User: The target is a DUF7662 domain-containing protein from Bradyrhizobium, possibly just one domain: MSFRKSIYEPLHQRLLSARGQIVRLTFTEMDEILGRKLPASAHKFTAWWSNESFMKAGHTQAWAWMNAGFRAHASIKNHAVEFRRA

The starting minibinder is: MEEYENLSEEESEAYVDRLVEGNSGMYFKMLLEAYEQAGGSNFFVEIVKAAIKEDLEIELEYAPISDEHKREVIRRIKEKALRLYREELAQ

The two are predicted to dock like this:
């Protein structure tokens, strides 16, 4: 099993297949894509959604969207995230 | 395509170090955000510590390191993030 795989791989693949400049997803839709619930911190803290530099060890949620060419713009209040092409 | 094999003890230790270095900043910021949400108090610190554990258990699910090393990653990230947090609040 590849060490680079993570539970966020389905998000990565969904974003790679996207055709537009913006992918808008509710947190419920995120759960459906991942096949599991988002961690509690994703619902509580914008820090979880930050677009900081890639982790070299490679299993973060940010790796999944940034490596697909997107930046996350989350709204905790609206329970949703927009992924915008960088 | 990059693939990683099972890690030796030395490789596991280096990987643990990289995970700690790479993740601690995000959790430090999460602690600061929680401080603001609590109106400038430490009220939510234990909630954040539990969230750090949950996040990292998910992140490490497929990591080719022992359960002992996974626990070490979690412990060291919590310790470093809390140290940075306390230092920031002390000004």
């Amino acid at each position: 099993m590849s060490f680079r795989k993570s539970i966020y791989e389905p998000l990565h693949q969904r974003l790679l297949s996207a055709r537009g400049q913006i992918v808008r997803l509710t947190f419920t839709e995120m759960d459906e894509i991942l096949g599991r619930k988002l961690p509690a911190s994703a619902h509580k803290f914008t820090a979880w959604w930050s677009n900081e530099s890639f982790m070299k060890a490679g299993h973060t949620q940010a790796w999944a969207w940034m490596n697909a060419g997107f930046r996350a713009h989350a709204s905790i209040k609206n329970h949703a995230v927009e992924f915008r092409r960088a | 395509m990059e693939e990683y094999e099972n890690l030796s003890e030395e490789e596991s230790e280096a990987y643990v170090d990289r995970l700690v270095e790479g993740n601690s900043g995000m959790y430090f910021k999460m602690l600061l955000e929680a401080y603001e949400q609590a109106g400038g108090s430490n009220f939510f610190v234990e909630i954040v510590k539990a969230a750090i554990k949950e996040d990292l258990e998910i992140e490490l699910e497929y990591a080719p390191i022992s359960d002992e090393h996974k626990r070490e990653v979690i412990r060291r990230i919590k310790e470093k993030a809390l140290r940075l947090y306390r230092e920031e609040l002390a000004q």

How does it sit?

Reply: All structures and binding effects here are predictions and could be mistaken. Two binder helices form most of the interface. On the first, Met30, Glu33, Ala34 and Gln37 gather around target Phe45. The second reaches target Ile7, Arg36, Ser41 and Thr60. This design is our incumbent, the best so far, on which each mutant is built and against which it is judged.

User: Is replacing binder tyrosine 15 to leucine beneficial, detrimental or neutral?

Reply: Neutral, as predicted. The first-helix tyrosine rests on target Ala57, while leucine finds no lasting partner, so that contact seems dispensable. Tyrosine stays.

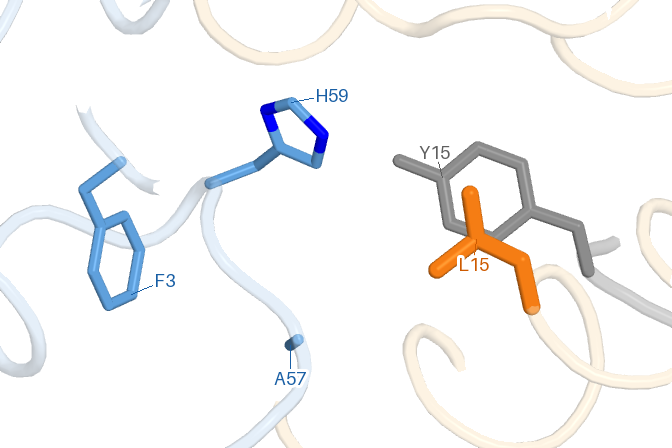
Tyrosine 15 to leucine near target Ala57, with the old side chain gray, the new orange and target residues blue. Here and below, any dashes link polar atoms that lie close in one sampled model; some don't hold up in repeat predictions, and the text doesn't count them.

User: How does predicted affinity change with glutamate 33 to tyrosine?

Reply: It falls sharply. Glutamate hydrogen-bonds to target Thr46 and the backbone of Thr46 and Ala47. Tyrosine keeps only the packing against target Phe45, and binder Ala34 and Gln37 lose their contacts too. A bulky ring probably cannot stand in for a carboxylate accepting several hydrogen bonds.

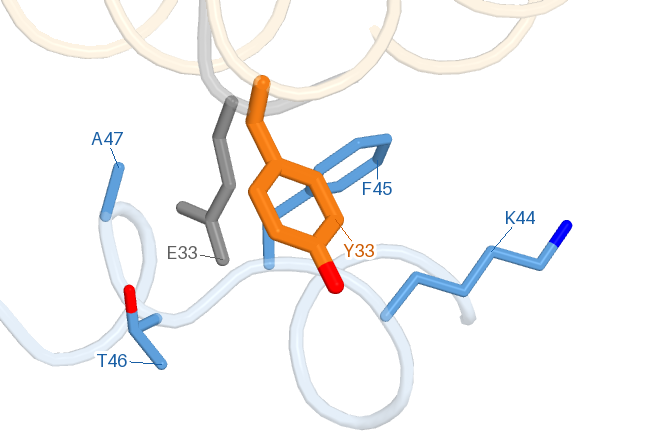
Glutamate 33 to tyrosine beside target Phe45, Thr46 and Ala47.

User: Are glutamate 61 to glycine and proline 64 to leucine likely to make the binder stickier?

Reply: No, likely unchanged. The second helix loses its salt bridge to target Arg36, while the loop leucine gains contact with target Phe3. These may offset each other, though other contacts shift too. Neither is kept.

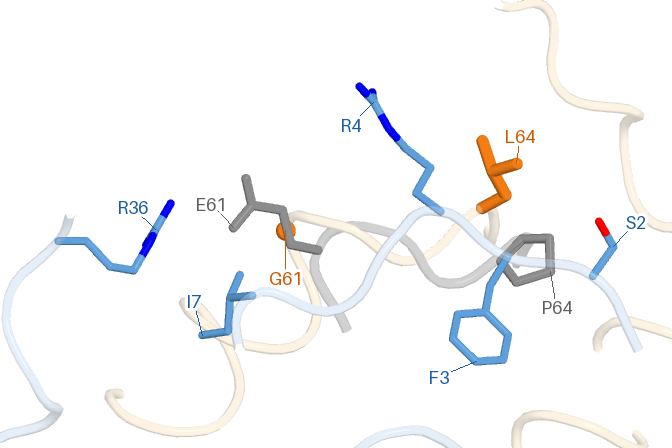
Glutamate 61 to glycine and proline 64 to leucine near target Arg36 and Phe3.

User: Do leucine 31 to phenylalanine and aspartate 55 to serine weaken or strengthen the grip?

Reply: They are predicted to strengthen it, making this the incumbent. First-helix position 31 has no steady target contact either way. On the second helix, serine preserves aspartate's hydrogen bond to target Ser41 without the charge, which may be easier to bury. Binder Glu21 also gains a salt bridge to target Lys56. Neither replacement can be credited alone.

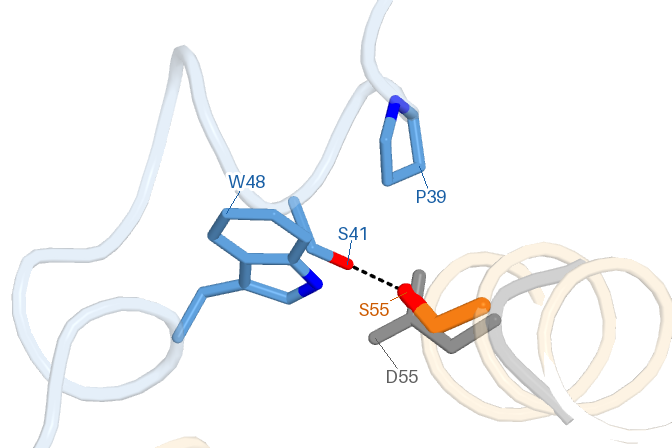
Aspartate 55 to serine near target Ser41 and Trp48.

User: Is the binder worse after glutamate 21 to aspartate and isoleucine 58 to aspartate?

Reply: Yes, it is expected to bind worse. The shorter acid at 21 loses target Lys56. Second-helix Ile58 nestles among target Ile7, Tyr8, Arg36 and Pro39, whereas aspartate keeps Ile7 and forms a salt bridge with Arg36. That bridge may be poor compensation for hydrophobic packing, though either replacement could be responsible.

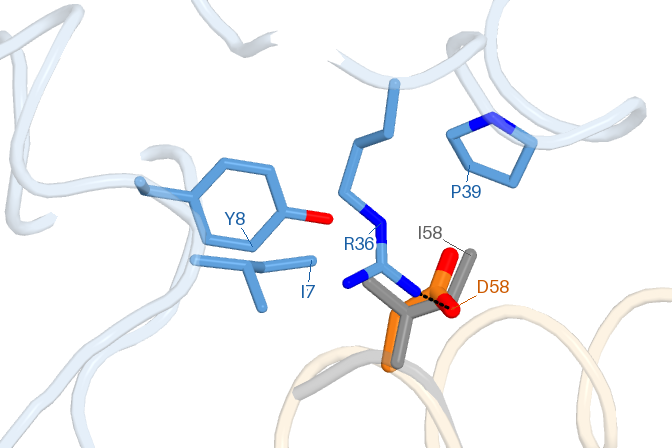
Isoleucine 58 to aspartate among target Ile7, Tyr8, Arg36 and Pro39.

User: Would tyrosine 15 to isoleucine with proline 64 to aspartate be a gain or a loss?

Reply: A predicted loss. Position 15 gives up a faint contact with target Gly58, and Asp64 only grazes target Phe3. The cost may be indirect, since binder Glu21 and Met26 lose hold of target Lys56 and Ala47, respectively.

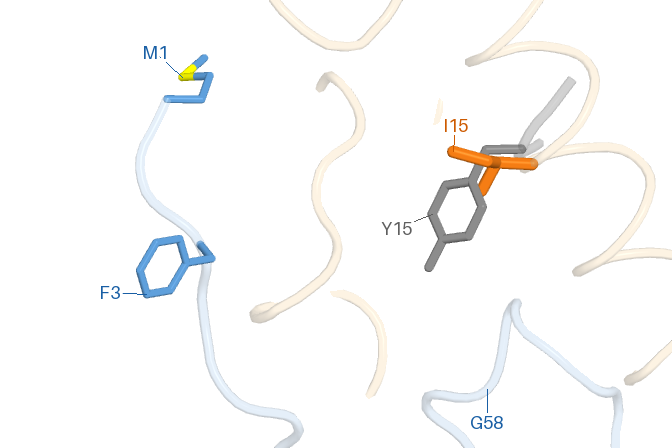
Tyrosine 15 to isoleucine near target Phe3 and Gly58.

User: Which label fits glutamate 3 to arginine: beneficial, detrimental or neutral?

Reply: The prediction is neutral. This loop glutamate lies against target Phe3 and Arg4, and arginine makes no steady contact, suggesting that the binder's tip contributes little. The incumbent stands.

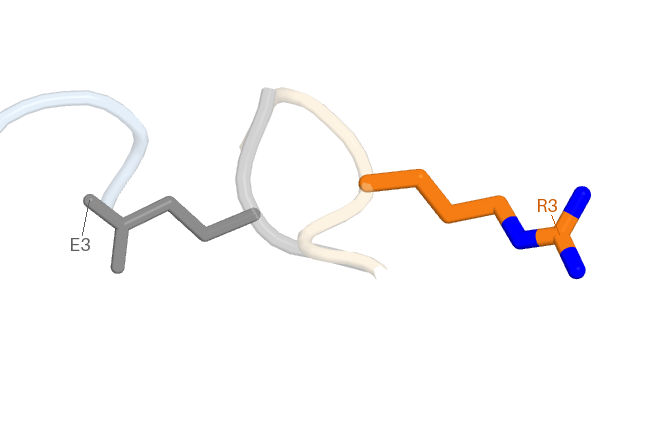
Glutamate 3 to arginine, with the old binder overlaid on the new pose.

User: Describe the change in predicted affinity from alanine 34 to arginine plus glutamate 54 to isoleucine.

Reply: It drops steeply, and the binder has no reliable placement. In the incumbent, Ala34 sits against target Phe45, while second-helix Glu54 contacts target Pro39 and hydrogen-bonds to the Ala40 backbone. Arginine may be too large, and isoleucine's side chain cannot make that bond. Either could matter.

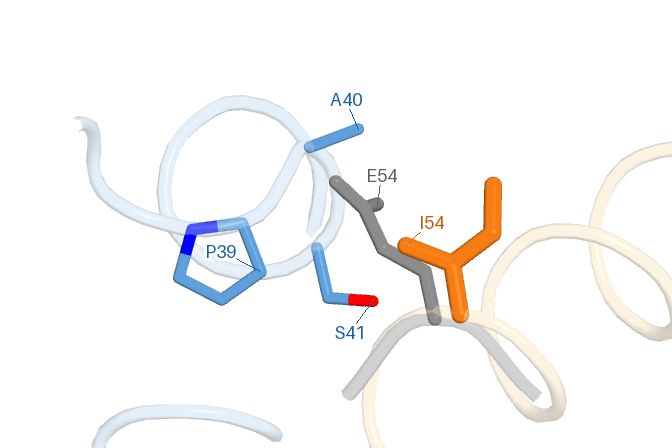
Glutamate 54 to isoleucine, overlaid on the earlier pose near target Pro39 and Ala40.

User: Are lysine 29 to arginine and leucine 89 to lysine likely to make it stickier?

Reply: Yes, likely stickier, and both enter the incumbent. First-helix position 29 brushes target Ala47 before and after, and third-helix position 89 has no steady target contact. Binder Asn23 gains a hydrogen bond to the target's Ala57 backbone, but the bridge to target Lys56 disappears. These contacts offer no clear explanation.

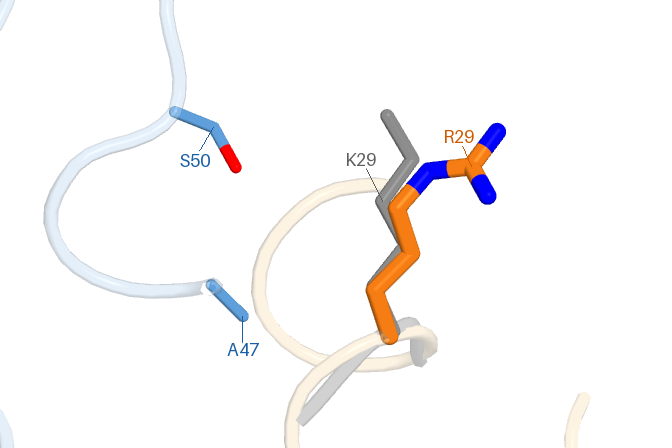
Lysine 29 to arginine near target Ala47 and Ser50.

User: Does glutamate 59 to glutamine weaken or strengthen the grip?

Reply: It strengthens the modelled grip and joins the incumbent. This second-helix residue still lies against target Thr60 and now hydrogen-bonds to the target's Ala57 backbone. An amide can donate to a backbone carbonyl, as a carboxylate cannot, which may help. Binder Glu21 also regains target Lys56.

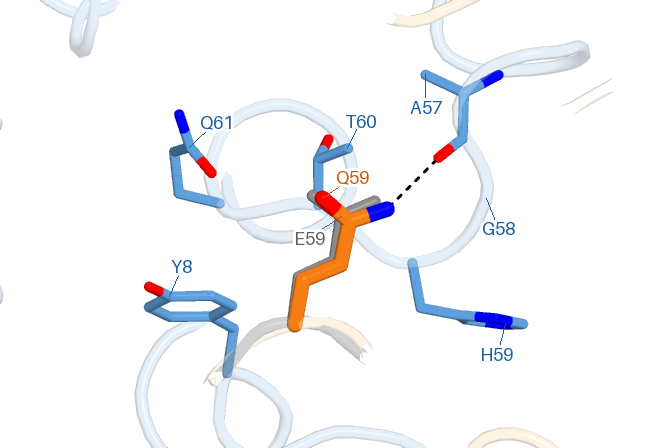
Glutamate 59 to glutamine beside target Ala57 and Thr60.

User: Is it a worse binder after arginine 29 to tyrosine and methionine 30 to serine?

Reply: Yes, far worse by prediction, with no trustworthy arrangement of the complex. In the incumbent, Arg29 forms a salt bridge with target Glu52, and Met30 fits against target Ser41, Phe45 and Trp48. Tyrosine lacks the charge and serine the hydrophobic bulk, so both could contribute.

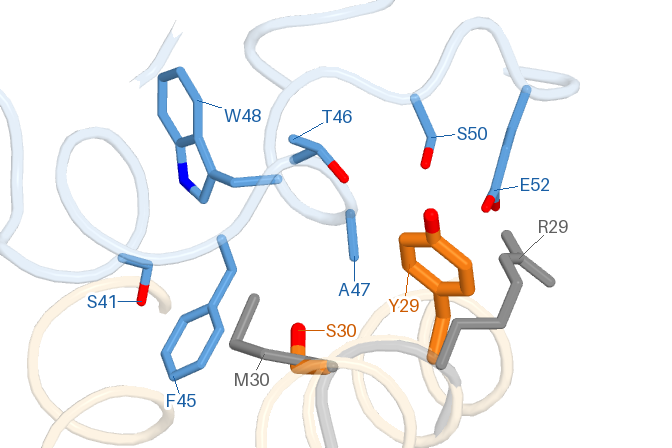
Arginine 29 to tyrosine and methionine 30 to serine, overlaid on the earlier pose near target Phe45, Trp48 and Glu52.

User: Would tyrosine 62 to lysine be a gain or a loss?

Reply: Neither is predicted. The loop tyrosine spans target Arg4 through Ile7, while lysine touches only Lys5. That broad contact apparently adds little, and the incumbent stands.

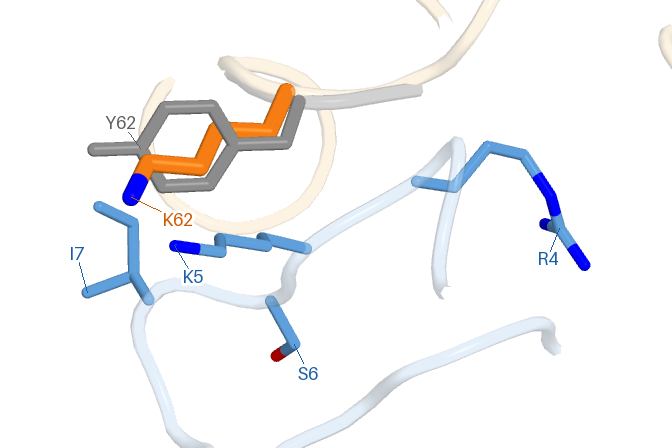
Tyrosine 62 to lysine beside target Arg4 through Ile7.

User: Choose a label for glutamate 21 to serine with glutamine 59 to tyrosine.

Reply: Detrimental, according to the prediction. Serine cannot form the salt bridge to target Lys56. Tyr59 keeps the bond to target Ala57 and spreads across Gly58, His59 and Thr60, but binder Ile58 loses target Tyr8. The wider contact does not rescue the pair.

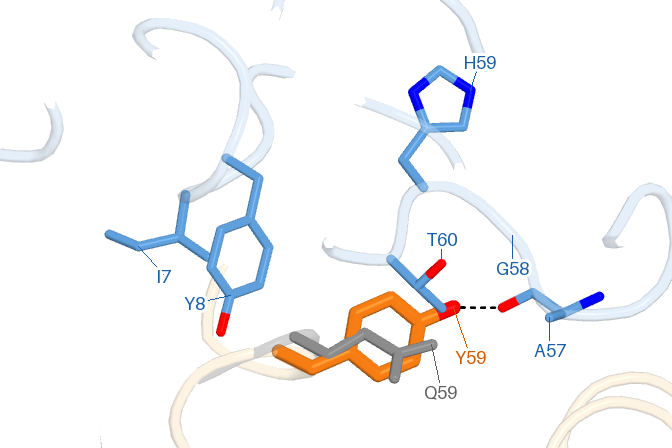
Glutamine 59 to tyrosine beside target Ala57 through Thr60.

User: What happens to predicted affinity with methionine 1 to arginine and methionine 26 to glutamate?

Reply: It falls greatly, and no dependable binding position emerges. Terminal Met1 has no steady target contact, whereas first-helix Met26 rests on target Ala47. Putting a charge against that small nonpolar residue is the likelier cause, though it is not tested alone.

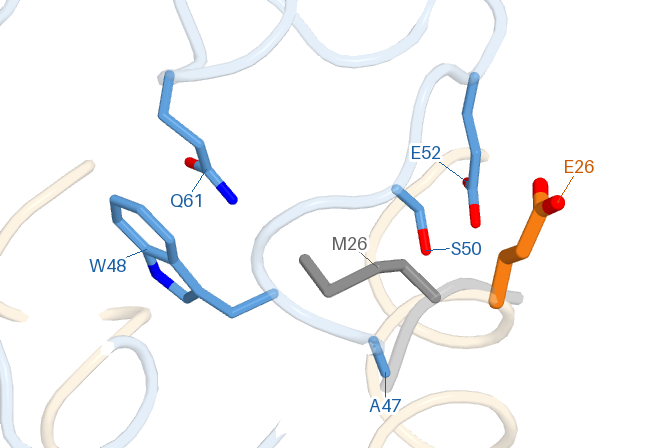
Methionine 26 to glutamate, overlaid on the earlier pose near target Ala47 and Trp48.

User: Is glutamate 3 to aspartate likely to make it stickier?

Reply: No, likely unchanged. Like arginine earlier, aspartate gives up contact with target Phe3 at no evident cost. Glutamate stays.

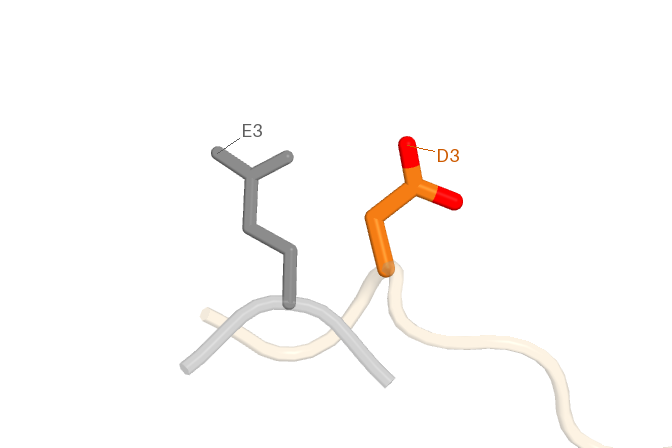
Glutamate 3 to aspartate, with the old binder overlaid on the new pose.

User: Does methionine 26 to phenylalanine weaken or strengthen the grip?

Reply: It weakens the predicted grip. The ring keeps target Ala47 and adds Trp48, but binder Leu19 loses target Ala57. Being hydrophobic seems insufficient here, and flexible methionine may fit better than a rigid ring.

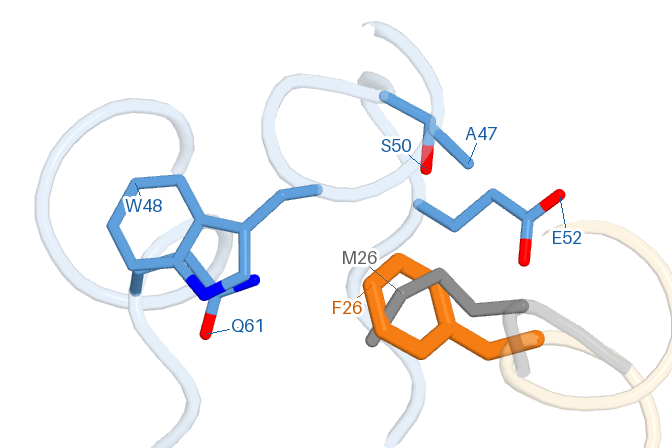
Methionine 26 to phenylalanine near target Ala47 and Trp48.

User: Is the binder worse after glutamate 3 to alanine and isoleucine 47 to valine?

Reply: No, it is expected to bind about the same. Position 3 again lets go of target Phe3, and second-helix position 47 skims target Lys44 with either side chain. Both look peripheral, and neither replacement is kept.

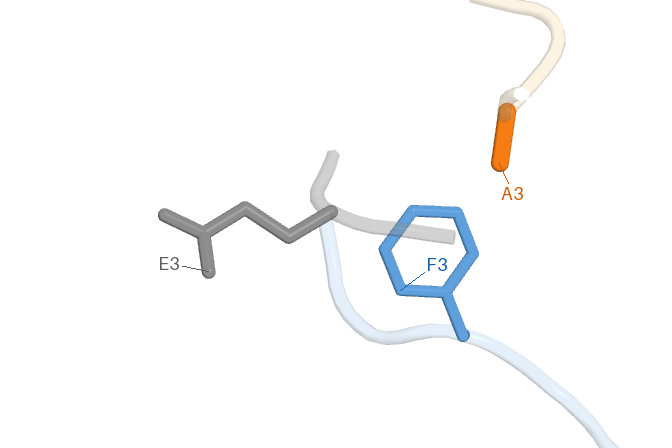
Glutamate 3 to alanine near target Phe3, with the old binder overlaid on the new pose.

User: Would tyrosine 4 to aspartate with isoleucine 52 to leucine be a gain or a loss?

Reply: Neither, as modelled. Loop position 4 has no steady target contact, and second-helix position 52 only grazes target Ser41, before and after. Binder Leu19 loses target Ala57 without apparent penalty, so that loss alone probably does not explain the Phe26 result. The incumbent stands.

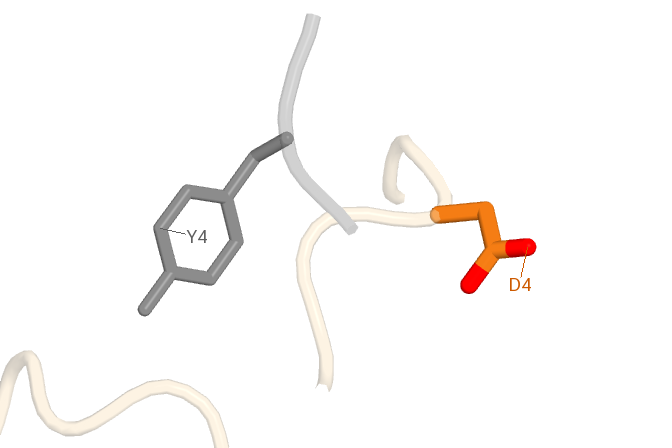
Tyrosine 4 to aspartate, with the old binder overlaid on the new pose.

User: Is glutamine 59 to asparagine beneficial, detrimental or neutral?

Reply: It is predicted to be neutral. The shorter amide leaves target Ala57 and Thr60 and hydrogen-bonds to target Tyr8 and Gln61 instead. An uncharged amide may thus matter more than its particular partner. Glutamine stays.

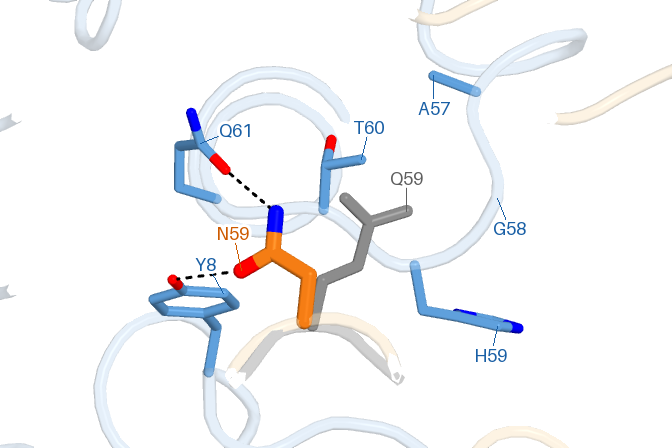
Glutamine 59 to asparagine near target Tyr8, Ala57 and Gln61.

User: Which design is best overall?

Reply: The incumbent carrying Arg29, Phe31, Ser55, Gln59 and Lys89, which is predicted to bind far better than the start: MEEYENLSEEESEAYVDRLVEGNSGMYFRMFLEAYEQAGGSNFFVEIVKAAIKESLEIQLEYAPISDEHKREVIRRIKEKALRLYREEKAQ

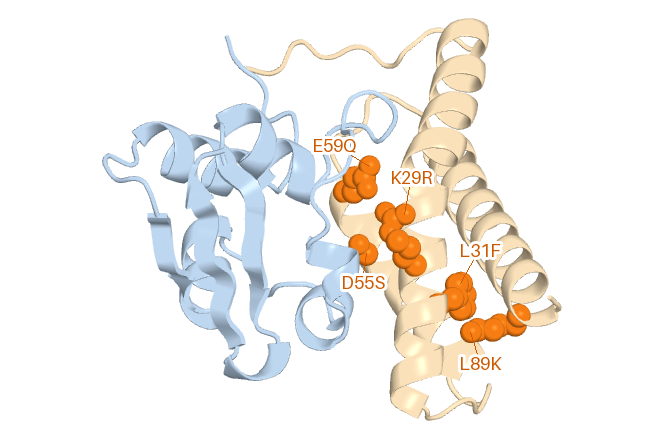
The final complex, target pale blue and binder pale orange, with side chains differing from the start as orange spheres.

User: What does this target want from a binder?

Reply: The predictions favor Glu33 hydrogen-bonding to target Thr46 and Ala47, flexible Met26 against target Ala47, and an uncharged amide at binder position 59. Single replacements support these three.

Paired replacements suggest, less firmly, hydrophobic Met30 and small Ala34 against target Phe45, and Ile58 beside target Ile7 and Pro39. They also favor polar Glu54 at the target's Ala40 backbone, small Ser55, which ends up bonded to target Trp48, and Glu21 and Arg29 opposite target Lys56 and Glu52.

Binder positions 3 and 62 look tolerant. The predictions argue against aromatic rings at 26 and 33 and, more tentatively, against charges at 26, 34 and 58 or shrinking Met30.